Reading a Binder Surface on a Helix-Turn-Helix Protein

Begin with one isoleucine on the target. It sits at the start of a helix, its oily side chain open to solvent, and the starting binder touches it from two separate places. The target is a helix-turn-helix domain-containing protein from Actinomycetes, and the binder is a designed miniprotein of 93 residues. The structures and the outcomes alike come from a computer model's judgement of the interface; nothing here is measured.

Target sequence: MDRMARVPSPIAALVGSRIVARRKELGISAAELSRRSGVSAANISFYENGRSLMNIGSLLRIASALEIDPSVLLDGVQLAVTEQQEYRG
Starting binder sequence: MSRRQRRLRRRRRLLRVARLWLQVVPGVYEEIGPEAAANQPPGDGGEVELEDPEMARVLNRIERGAENPANFDRLAREIDRLEAELAAAEAAA

Folding the sequences together gives this model.
Amino acid sequence: MDRMARVPSPIAALVGSRIVARRKELGISAAELSRRSGVSAANISFYENGRSLMNIGSLLRIASALEIDPSVLLDGVQLAVTEQQEYRG
Amino acid sequence: MSRRQRRLRRRRRLLRVARLWLQVVPGVYEEIGPEAAANQPPGDGGEVELEDPEMARVLNRIERGAENPANFDRLAREIDRLEAELAAAEAAA
């Protein structure tokens, strides 16, 4: 139990990876994403690493800063994690 | 009229985003547990801010309600009802 609690959420980690991939596509750093979105650098780090759940306000701000529809960050994430786990098997 | 139609479509889109967010939330809570919820970093200045204050109030209520997992089903039904009401209003516009 304790060891599982230290692991980032696979769903939140996939969302975070989409944030990282999009900002790299735009050529901006996490610090620049923080400035554009108004979301603190600490919270950006937590979201990108899957350690925390984006709330709706942060989702809207980050998606706007990344110049994408907010659904792009969330769509299909639970199914994708399930497929990755089954593929290992 | 055109401005009203654009506002209604934007509201419907925001509700769909909130609905999708609410579909993801339970899985994340299950994966990281109550301890991670308690250690979540502070918000970045708080509430949703939009040019549409009525919609901002709705989204903030959904976000606050989702802090308690017992509300997930109720919030989902409320979002679906609100979207249907906006769809009817848009059709009448």
């Amino acid at each position: 139990m304790d060891r599982m609690a230290r692991v980032p959420s696979p769903i939140a980690a996939l969302v975070g990876s989409r944030i990282v991939a999009r900002r790299k596509e735009l050529g901006i750093s996490a610090a620049e994403l923080s400035r554009r979105s108004g979301v603190s650098a600490a919270n950006i780090s937590f979201y990108e690493n899957g350690r925390s759940l984006m709330n709706i306000g942060s989702l809207l701000r980050i998606a706007s800063a990344l110049e994408i529809d907010p659904s792009v960050l969330l769509d299909g994430v639970q199914l994708a994690v399930t497929e990755q786990q089954e593929y290992r098997g | 009229m055109s401005r009203r139609q654009r506002r209604l479509r934007r509201r419907r889109r925001l509700l769909r985003v909130a609905r999708l967010w609410l579909q993801v939330v339970p899985g994340v809570y299950e994966e990281i547990g109550p301890e991670a919820a308690a250690n979540q970093p502070p918000g970045d200045g708080g509430e949703v801010e939009l040019e549409d204050p009525e919609m901002a109030r709705v989204l903030n209520r959904i976000e606050r309600g989702a802090e308690n997992p017992a509300n997930f089903d109720r919030l989902a039904r409320e979002i679906d009802r609100l979207e249907a009401e906006l769809a009817a209003a848009e059709a009448a516009a």

That isoleucine is the target's Ile56. The binder's Trp21, on its long first helix, packs on it together with the target's Asn55 and Leu74, and hydrogen-bonds to the backbone of Met54. The binder's Val48, on a loop, reaches Ile56 as well. Further along helix 1, the binder's Leu14, Val17, Leu20, Val24 and Val28 meet a mostly greasy strip of the target, while Glu31 reaches the target's Ser9, Pro10 and Ile11. On helix 3, the binder's Glu63 hydrogen-bonds to the target's Asn55. Each round below tests edits on the best design so far, the incumbent. Try to guess each outcome from the chemistry before reading on.

Round 1 tries Q23L + G45D. The modelled interface holds steady, and the starting design remains the incumbent. Binder residue 23, on helix 1, only grazes the target's Gln78 with either side chain. Gly45, on the loop, has no steady contact; Asp45 packs on the target's Val39 and its side chain hydrogen-bonds to Asn43, Ser58 and the backbone of Ser40, while its own backbone bonds to Arg61. Next door, the binder's Asp44 loses its packing on the target's Asn43. The contacts do not explain why so much new bonding brings no net gain.

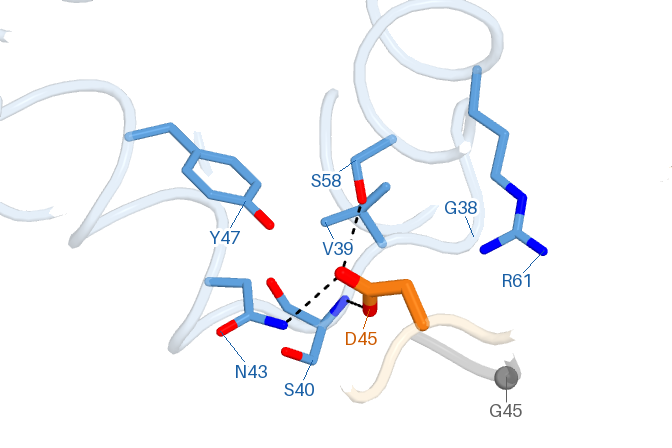
The edit G45D beside the target's Val39, Ser40, Asn43, Ser58 and Arg61, with the old side chain in gray, the new one in orange and the target's residues in blue. Throughout, dashed lines are the polar contacts of just the one model drawn; the description keeps to bonds found in a majority of the models.

Round 2 pairs E31W + P42S. The modelled interface deteriorates, so the incumbent stays. In the incumbent, the binder's Glu31 hydrogen-bonds to the target's Ser9 and to the backbone of Ile11, and packs on Ser9, Pro10 and Ile11. Trp31 gives all of that up and lies on the target's Asp2, Arg3 and Met4 instead. On the loop, Ser42 adds a bond from its backbone to the target's Asn43. A likely reason for the decline is that a large, mostly non-polar ring cannot replace the hydrogen bonds of a small acid, though the two edits are not separated.

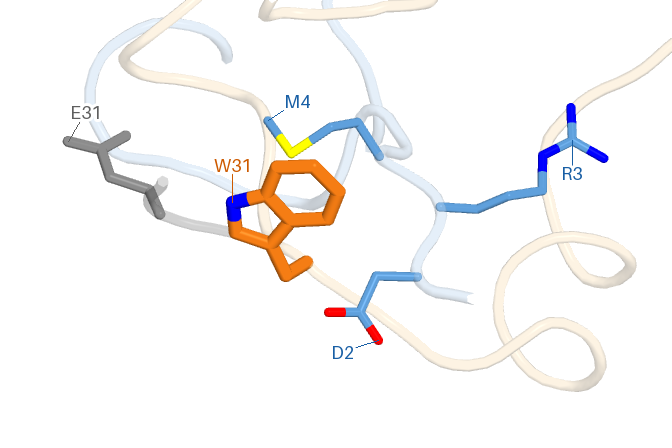
The edit E31W beside the target's Asp2, Arg3 and Met4.

The third round joins R13N + E31Y. Again the modelled interface deteriorates, and the incumbent is kept. The binder's Arg13, near the start of helix 1, forms a salt bridge with the target's Asp69; the shorter, uncharged Asn13 only grazes it. Tyr31 leaves Ser9, Pro10 and Ile11 for the target's Asp2 and Met4. The whole binder also settles into a somewhat different position, where its Arg16 picks up a salt bridge with Asp69 and a hydrogen bond to Ser71. That rescue is evidently not enough, perhaps because Tyr31 no longer makes the acid's polar contacts.

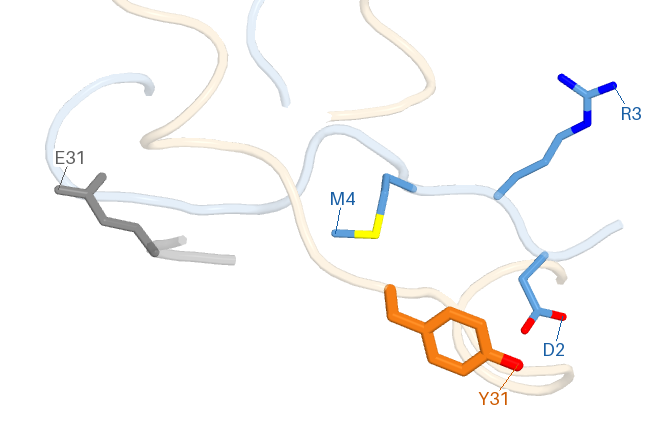
The edit E31Y, from the round that also carries R13N, beside the target's Asp2, Arg3 and Met4.

Round 4 keeps the tyrosine but changes its partner: E31Y + E63D. The modelled interface deteriorates once more, leaving the incumbent in place. Tyr31 now packs on the target's Asp2, Arg3 and Met4, with the old bonds to Ser9 and Ile11 gone. On helix 3, Asp63 looks well employed: it forms a salt bridge with the target's Arg6, packs on Asn55 and Ile56, and bonds to the backbone of Ile56. The binder shifts here too. Since Asp63 gains contacts, the loss of the acid at position 31 is the more plausible cause, but this round cannot prove it.

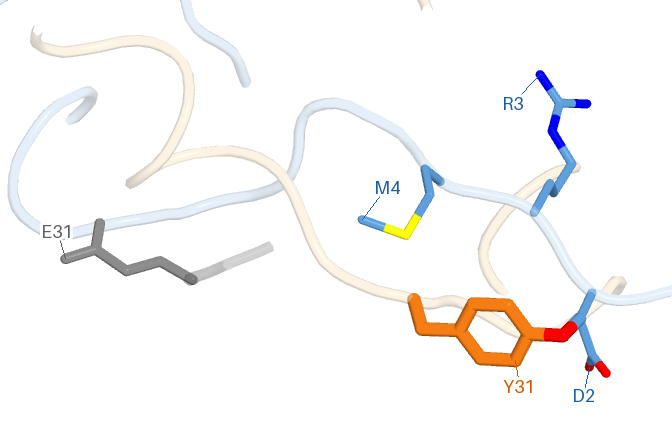
The edit E31Y, from the round that also carries E63D, beside the target's Asp2, Arg3 and Met4.

Now to the tryptophan, with W21I + P41W. The modelled interface deteriorates, and the incumbent survives. Ile21 still packs on the target's Ile56 and Leu74 but drops Asn55 and the hydrogen bond to the backbone of Met54. Trp41, on the loop, gains packing on the target's Leu53, which the proline there lacked. The likely cost is the smaller side chain at position 21, which has no polar group to bond with; how much Trp41 contributes is unknown.

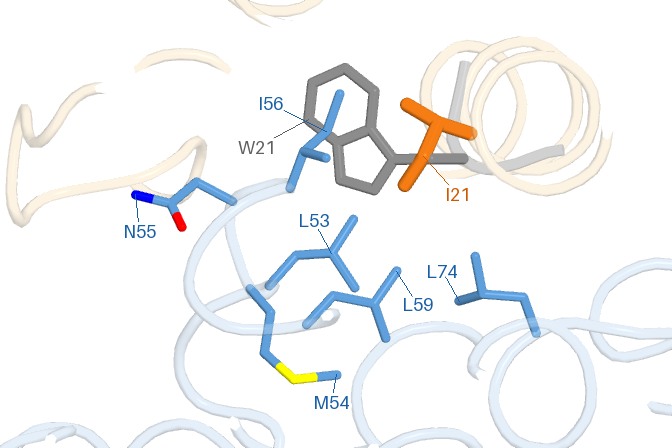
The edit W21I beside the target's Leu53, Met54, Asn55, Ile56, Leu59 and Leu74.

Round 6 brings L20R + E47D. The modelled interface is essentially unchanged, so nothing is carried forward. The binder's Leu20 packs on the target's Ser71 and Leu74. Arg20 keeps Leu74, gives up Ser71 and forms a salt bridge with Asp75. On the loop, Glu47 only grazes the target's Arg61, and Asp47 has no steady contact at all. One reading is that position 20 exchanges greasy contact for charge pairing at roughly even value.

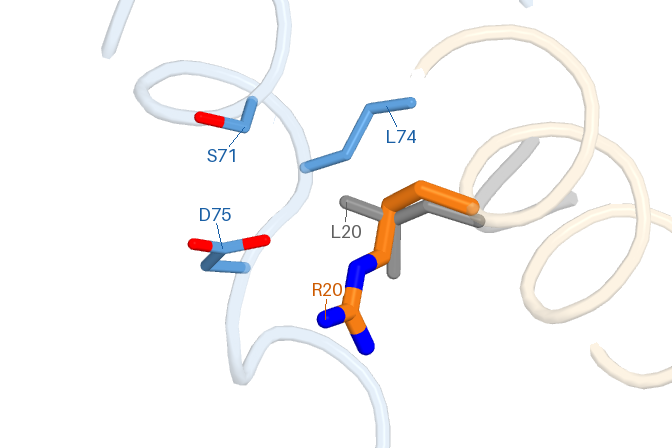
The edit L20R beside the target's Ser71, Leu74 and Asp75.

W21Q + G27S returns to the tryptophan with a polar replacement. The modelled interface deteriorates, and the incumbent stays. This is instructive, because Gln21 retains the same partners: the bond to the backbone of the target's Met54 and the packing on Asn55, Ile56 and Leu74. Ser27, also on helix 1, even adds a hydrogen bond to the target's Gln78. The list of partners therefore does not explain the decline. A fair guess is that glutamine, smaller and not aromatic, fills the same place less well.

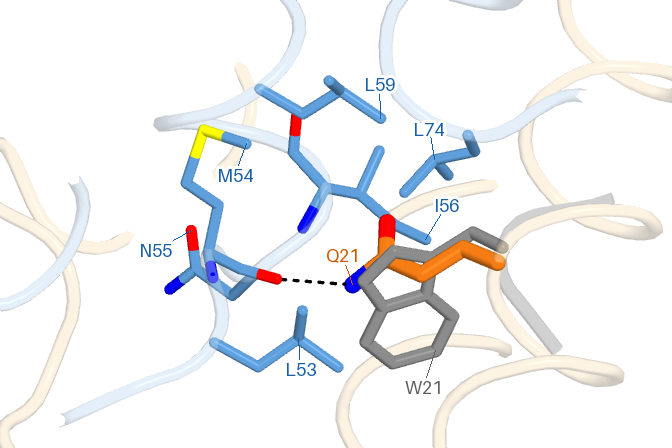
The edit W21Q beside the target's Leu53, Met54, Asn55, Ile56, Leu59 and Leu74.

Round 8 goes smaller still, with W21S + I32L. The modelled interface deteriorates, and the incumbent is unchanged. Ser21 merely brushes the target's Ile56 and Leu74, with the bond to Met54 and the packing on Asn55 both lost. Leu32, near the end of helix 1, keeps its hold on the target's Ser9 and adds Pro8. The likeliest explanation is the tiny side chain at position 21, which is too small to cover the oily surface.

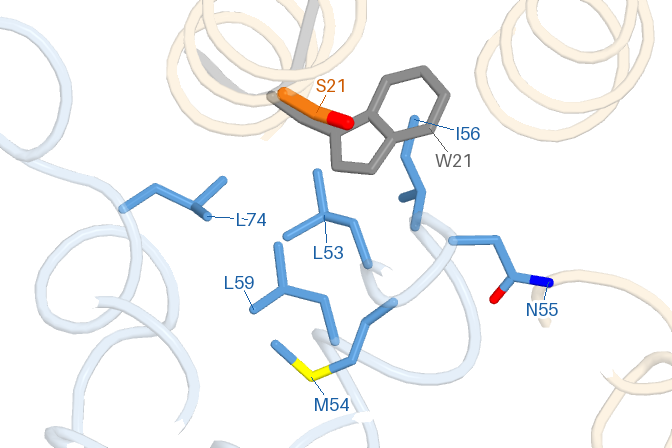
The edit W21S beside the target's Leu53, Met54, Asn55, Ile56, Leu59 and Leu74.

Round 9 combines N39Q + E63Q. The modelled interface improves, and this design becomes the new incumbent. Residue 39, on helix 2, has no steady target contact before or after. At position 63, Glu packs on the target's Asn55 and hydrogen-bonds to it; Gln63 packs on Asn55 and Ile56 and bonds to the backbones of Ile56 and Gly57. A neutral amide can both give and accept hydrogen bonds, which may suit exposed backbone. The contacts point to Gln63, but the pair is never split.

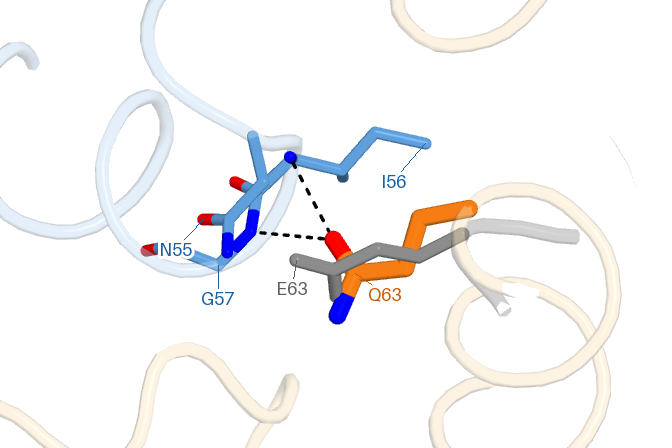
The edit E63Q beside the target's Asn55, Ile56 and Gly57.

From the new incumbent, round 10 tests E47R + L50K, both on the loop. The modelled interface deteriorates, so the round 9 design stays. In this incumbent, residue 47 bonds to the target's Arg61 through its own backbone, and Arg47 preserves that bond. Leu50 lightly touches the target's Leu60, whereas Lys50 has no steady contact. Nearby, the binder's Val48 loses Ile56 and Gln63 loses its bond to the backbone of Gly57. Placing a positive side chain near the target's positive Arg61 may be part of the trouble.

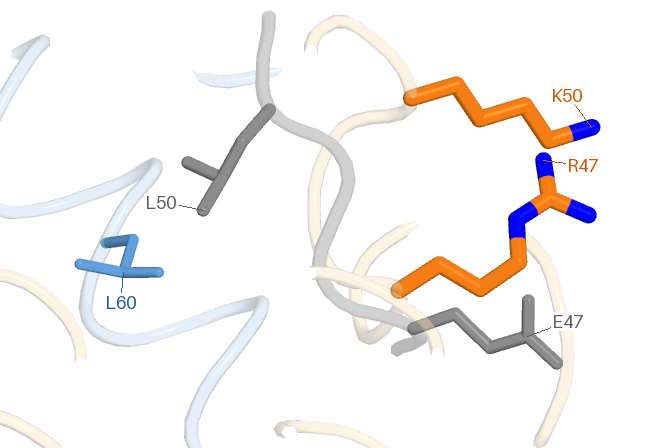
The edits E47R and L50K beside the target's Leu60.

The next round is G27K + V48D. The modelled interface deteriorates, and the incumbent holds. Lys27 packs on the target's Ile11, which the glycine only grazed. Val48 packs on the target's Ile56, but Asp48 touches nothing steadily, and the neighbouring backbone bond from Glu47 to Arg61 disappears. A charged, water-loving side chain is a poor match for oily Ile56, which is the probable reason.

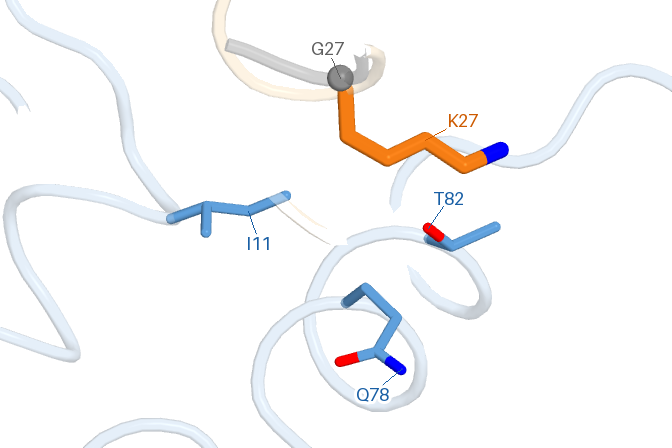
The edit G27K beside the target's Ile11, Gln78 and Thr82.

Round 12 makes two changes at working positions, V24A + Q63F. The modelled interface deteriorates sharply, and the incumbent stays. Val24, in the middle of helix 1, packs on the target's Leu53 and Val77; Ala24 only grazes them. Phe63 still packs on the target's Asn55 but loses Ile56 and both backbone bonds. Less greasy surface at 24 and no hydrogen-bonding group at 63 could both contribute, and the round cannot say which matters more.

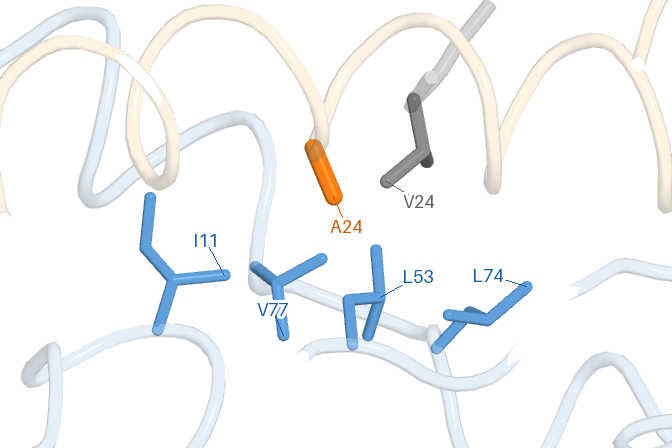
The edit V24A beside the target's Ile11, Leu53, Leu74 and Val77.

With V17Y + E31L, the modelled interface deteriorates and the incumbent is retained. Val17 packs on the target's Pro70; Tyr17 keeps that and adds packing on Asp69 and a hydrogen bond to it. Leu31 still packs on the target's Pro10 and Ile11, yet loses Ser9 and both of the acid's hydrogen bonds. As Tyr17 only adds contacts, the missing polar group at 31 is the likelier cause.

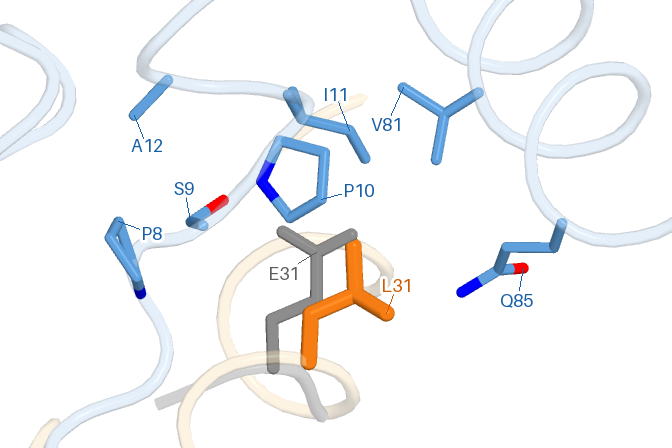
The edit E31L beside the target's Pro8, Ser9, Pro10, Ile11, Ala12, Val81 and Gln85.

Round 14 offers V25E + Q63K. The modelled interface deteriorates, and the incumbent remains. Residue 25, on helix 1, just grazes the target's Leu53 as valine or as glutamate. Lys63 retains only its packing on Asn55, without Ile56 or the backbone bonds, and the binder's Val48 and Leu59 lose Ile56 too. A positively charged side chain may be less suited than the neutral amide here.

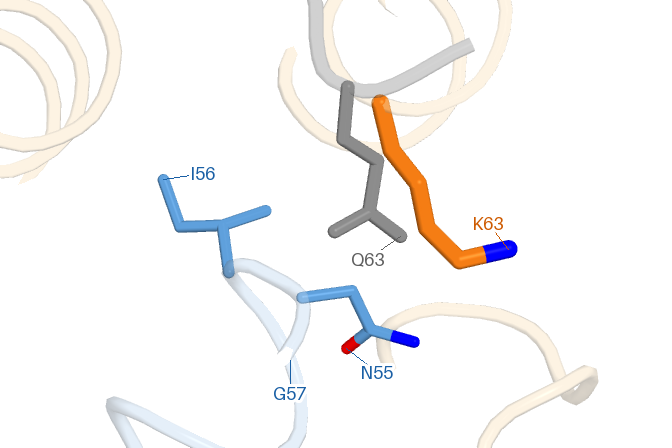
The edit Q63K beside the target's Asn55, Ile56 and Gly57.

Round 15 puts forward P26R + G43Q. The modelled interface improves, and this becomes the incumbent. Arg26, on helix 1, contacts the target no more than the proline did. Gly43, on the loop, has no side chain to offer; Gln43 packs on the target's Tyr47 and Asn55 and hydrogen-bonds to both, and to the backbones of Leu53 and Asn55. The binder's Val28 loses its packing on Leu53. The new polar side chain is the natural explanation, though Arg26 arrives with it and is not tested alone.

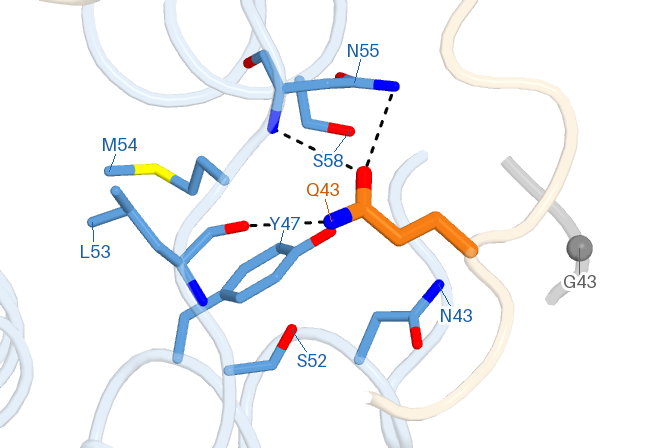
The edit G43Q beside the target's Asn43, Tyr47, Ser52, Leu53, Met54, Asn55 and Ser58.

Building on that design, round 16 tries Q39M + V48I. The modelled interface stays level, and the incumbent is kept. Met39 newly packs on the target's Ser9, Arg51 and Ser52, with a backbone-to-backbone bond to Leu53. Ile48 holds Ile56 and adds Gly57. Against this, the binder's Val24 loses Leu53 and Val77, and Pro41 loses Phe46. Perhaps the gains and losses cancel.

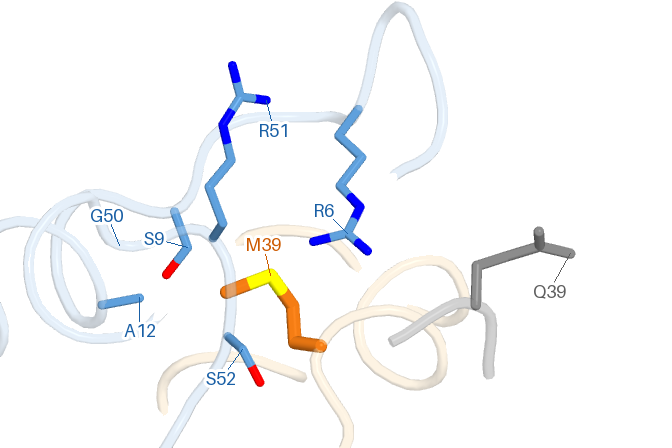
The edit Q39M beside the target's Arg6, Ser9, Ala12, Gly50, Arg51 and Ser52.

Round 17 is V25E + E47H. The modelled interface is no different in rank, and the incumbent stands. Glu25 still packs on the target's Leu53, and His47 keeps the bond from its backbone to Arg61, so neither position loses its contact. The binder's Gln63 does lose its packing on Asn55. This level result makes V25E a less likely culprit in round 14, without clearing it.

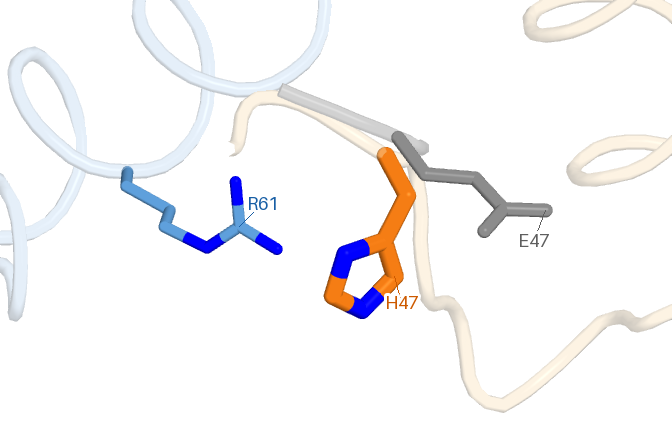
The edit E47H beside the target's Arg61.

The best design overall is therefore the one from round 15. It carries N39Q, E63Q, P26R and G43Q, and its modelled interface is better than that of the start.

Best binder sequence: MSRRQRRLRRRRRLLRVARLWLQVVRGVYEEIGPEAAAQQPPQDGGEVELEDPEMARVLNRIQRGAENPANFDRLAREIDRLEAELAAAEAAA

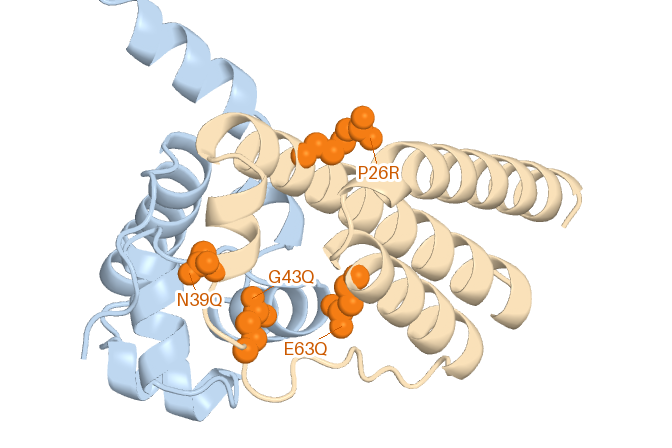
The whole complex of the best design, with the target in pale blue, the binder in pale orange and the side chains that differ from the start as orange spheres.

What does this target want from a binder? The predictions favor a greasy first helix with a large aromatic at its centre. Trp21 is the clearest case: isoleucine, glutamine and serine all accompany a decline, even when glutamine keeps the same partners. Val24 probably needs its bulk against the target's Leu53 and Val77, though alanine was tried only alongside Q63F. Position 20 is more tolerant, since leucine facing Leu74 and arginine pairing with Asp75 come out level.

At the far end of that helix, the predictions favor keeping an acid at position 31, where it bonds to the target's Ser9 and the backbone of Ile11. Tryptophan, tyrosine and leucine all lose those bonds, and every round containing them declines, though always with a second edit present.

Around the target's Asn55 and Ile56, the favored side chains are neutral and polar at binder positions 43 and 63, where glutamine can reach both side chains and exposed backbone. At 63, phenylalanine and lysine look unpromising, again with partners that blur the blame. Position 48 should stay greasy: valine and isoleucine both suit Ile56, while aspartate loses it. Near the target's Arg61, the predictions advise against adding positive charge at position 47, with the caution that E47R was tested only together with L50K.

The broader lesson is that new contacts are not improvement in themselves. Several rounds gain bonds and stand still or slip, so ask what each edit gives up as well as what it adds.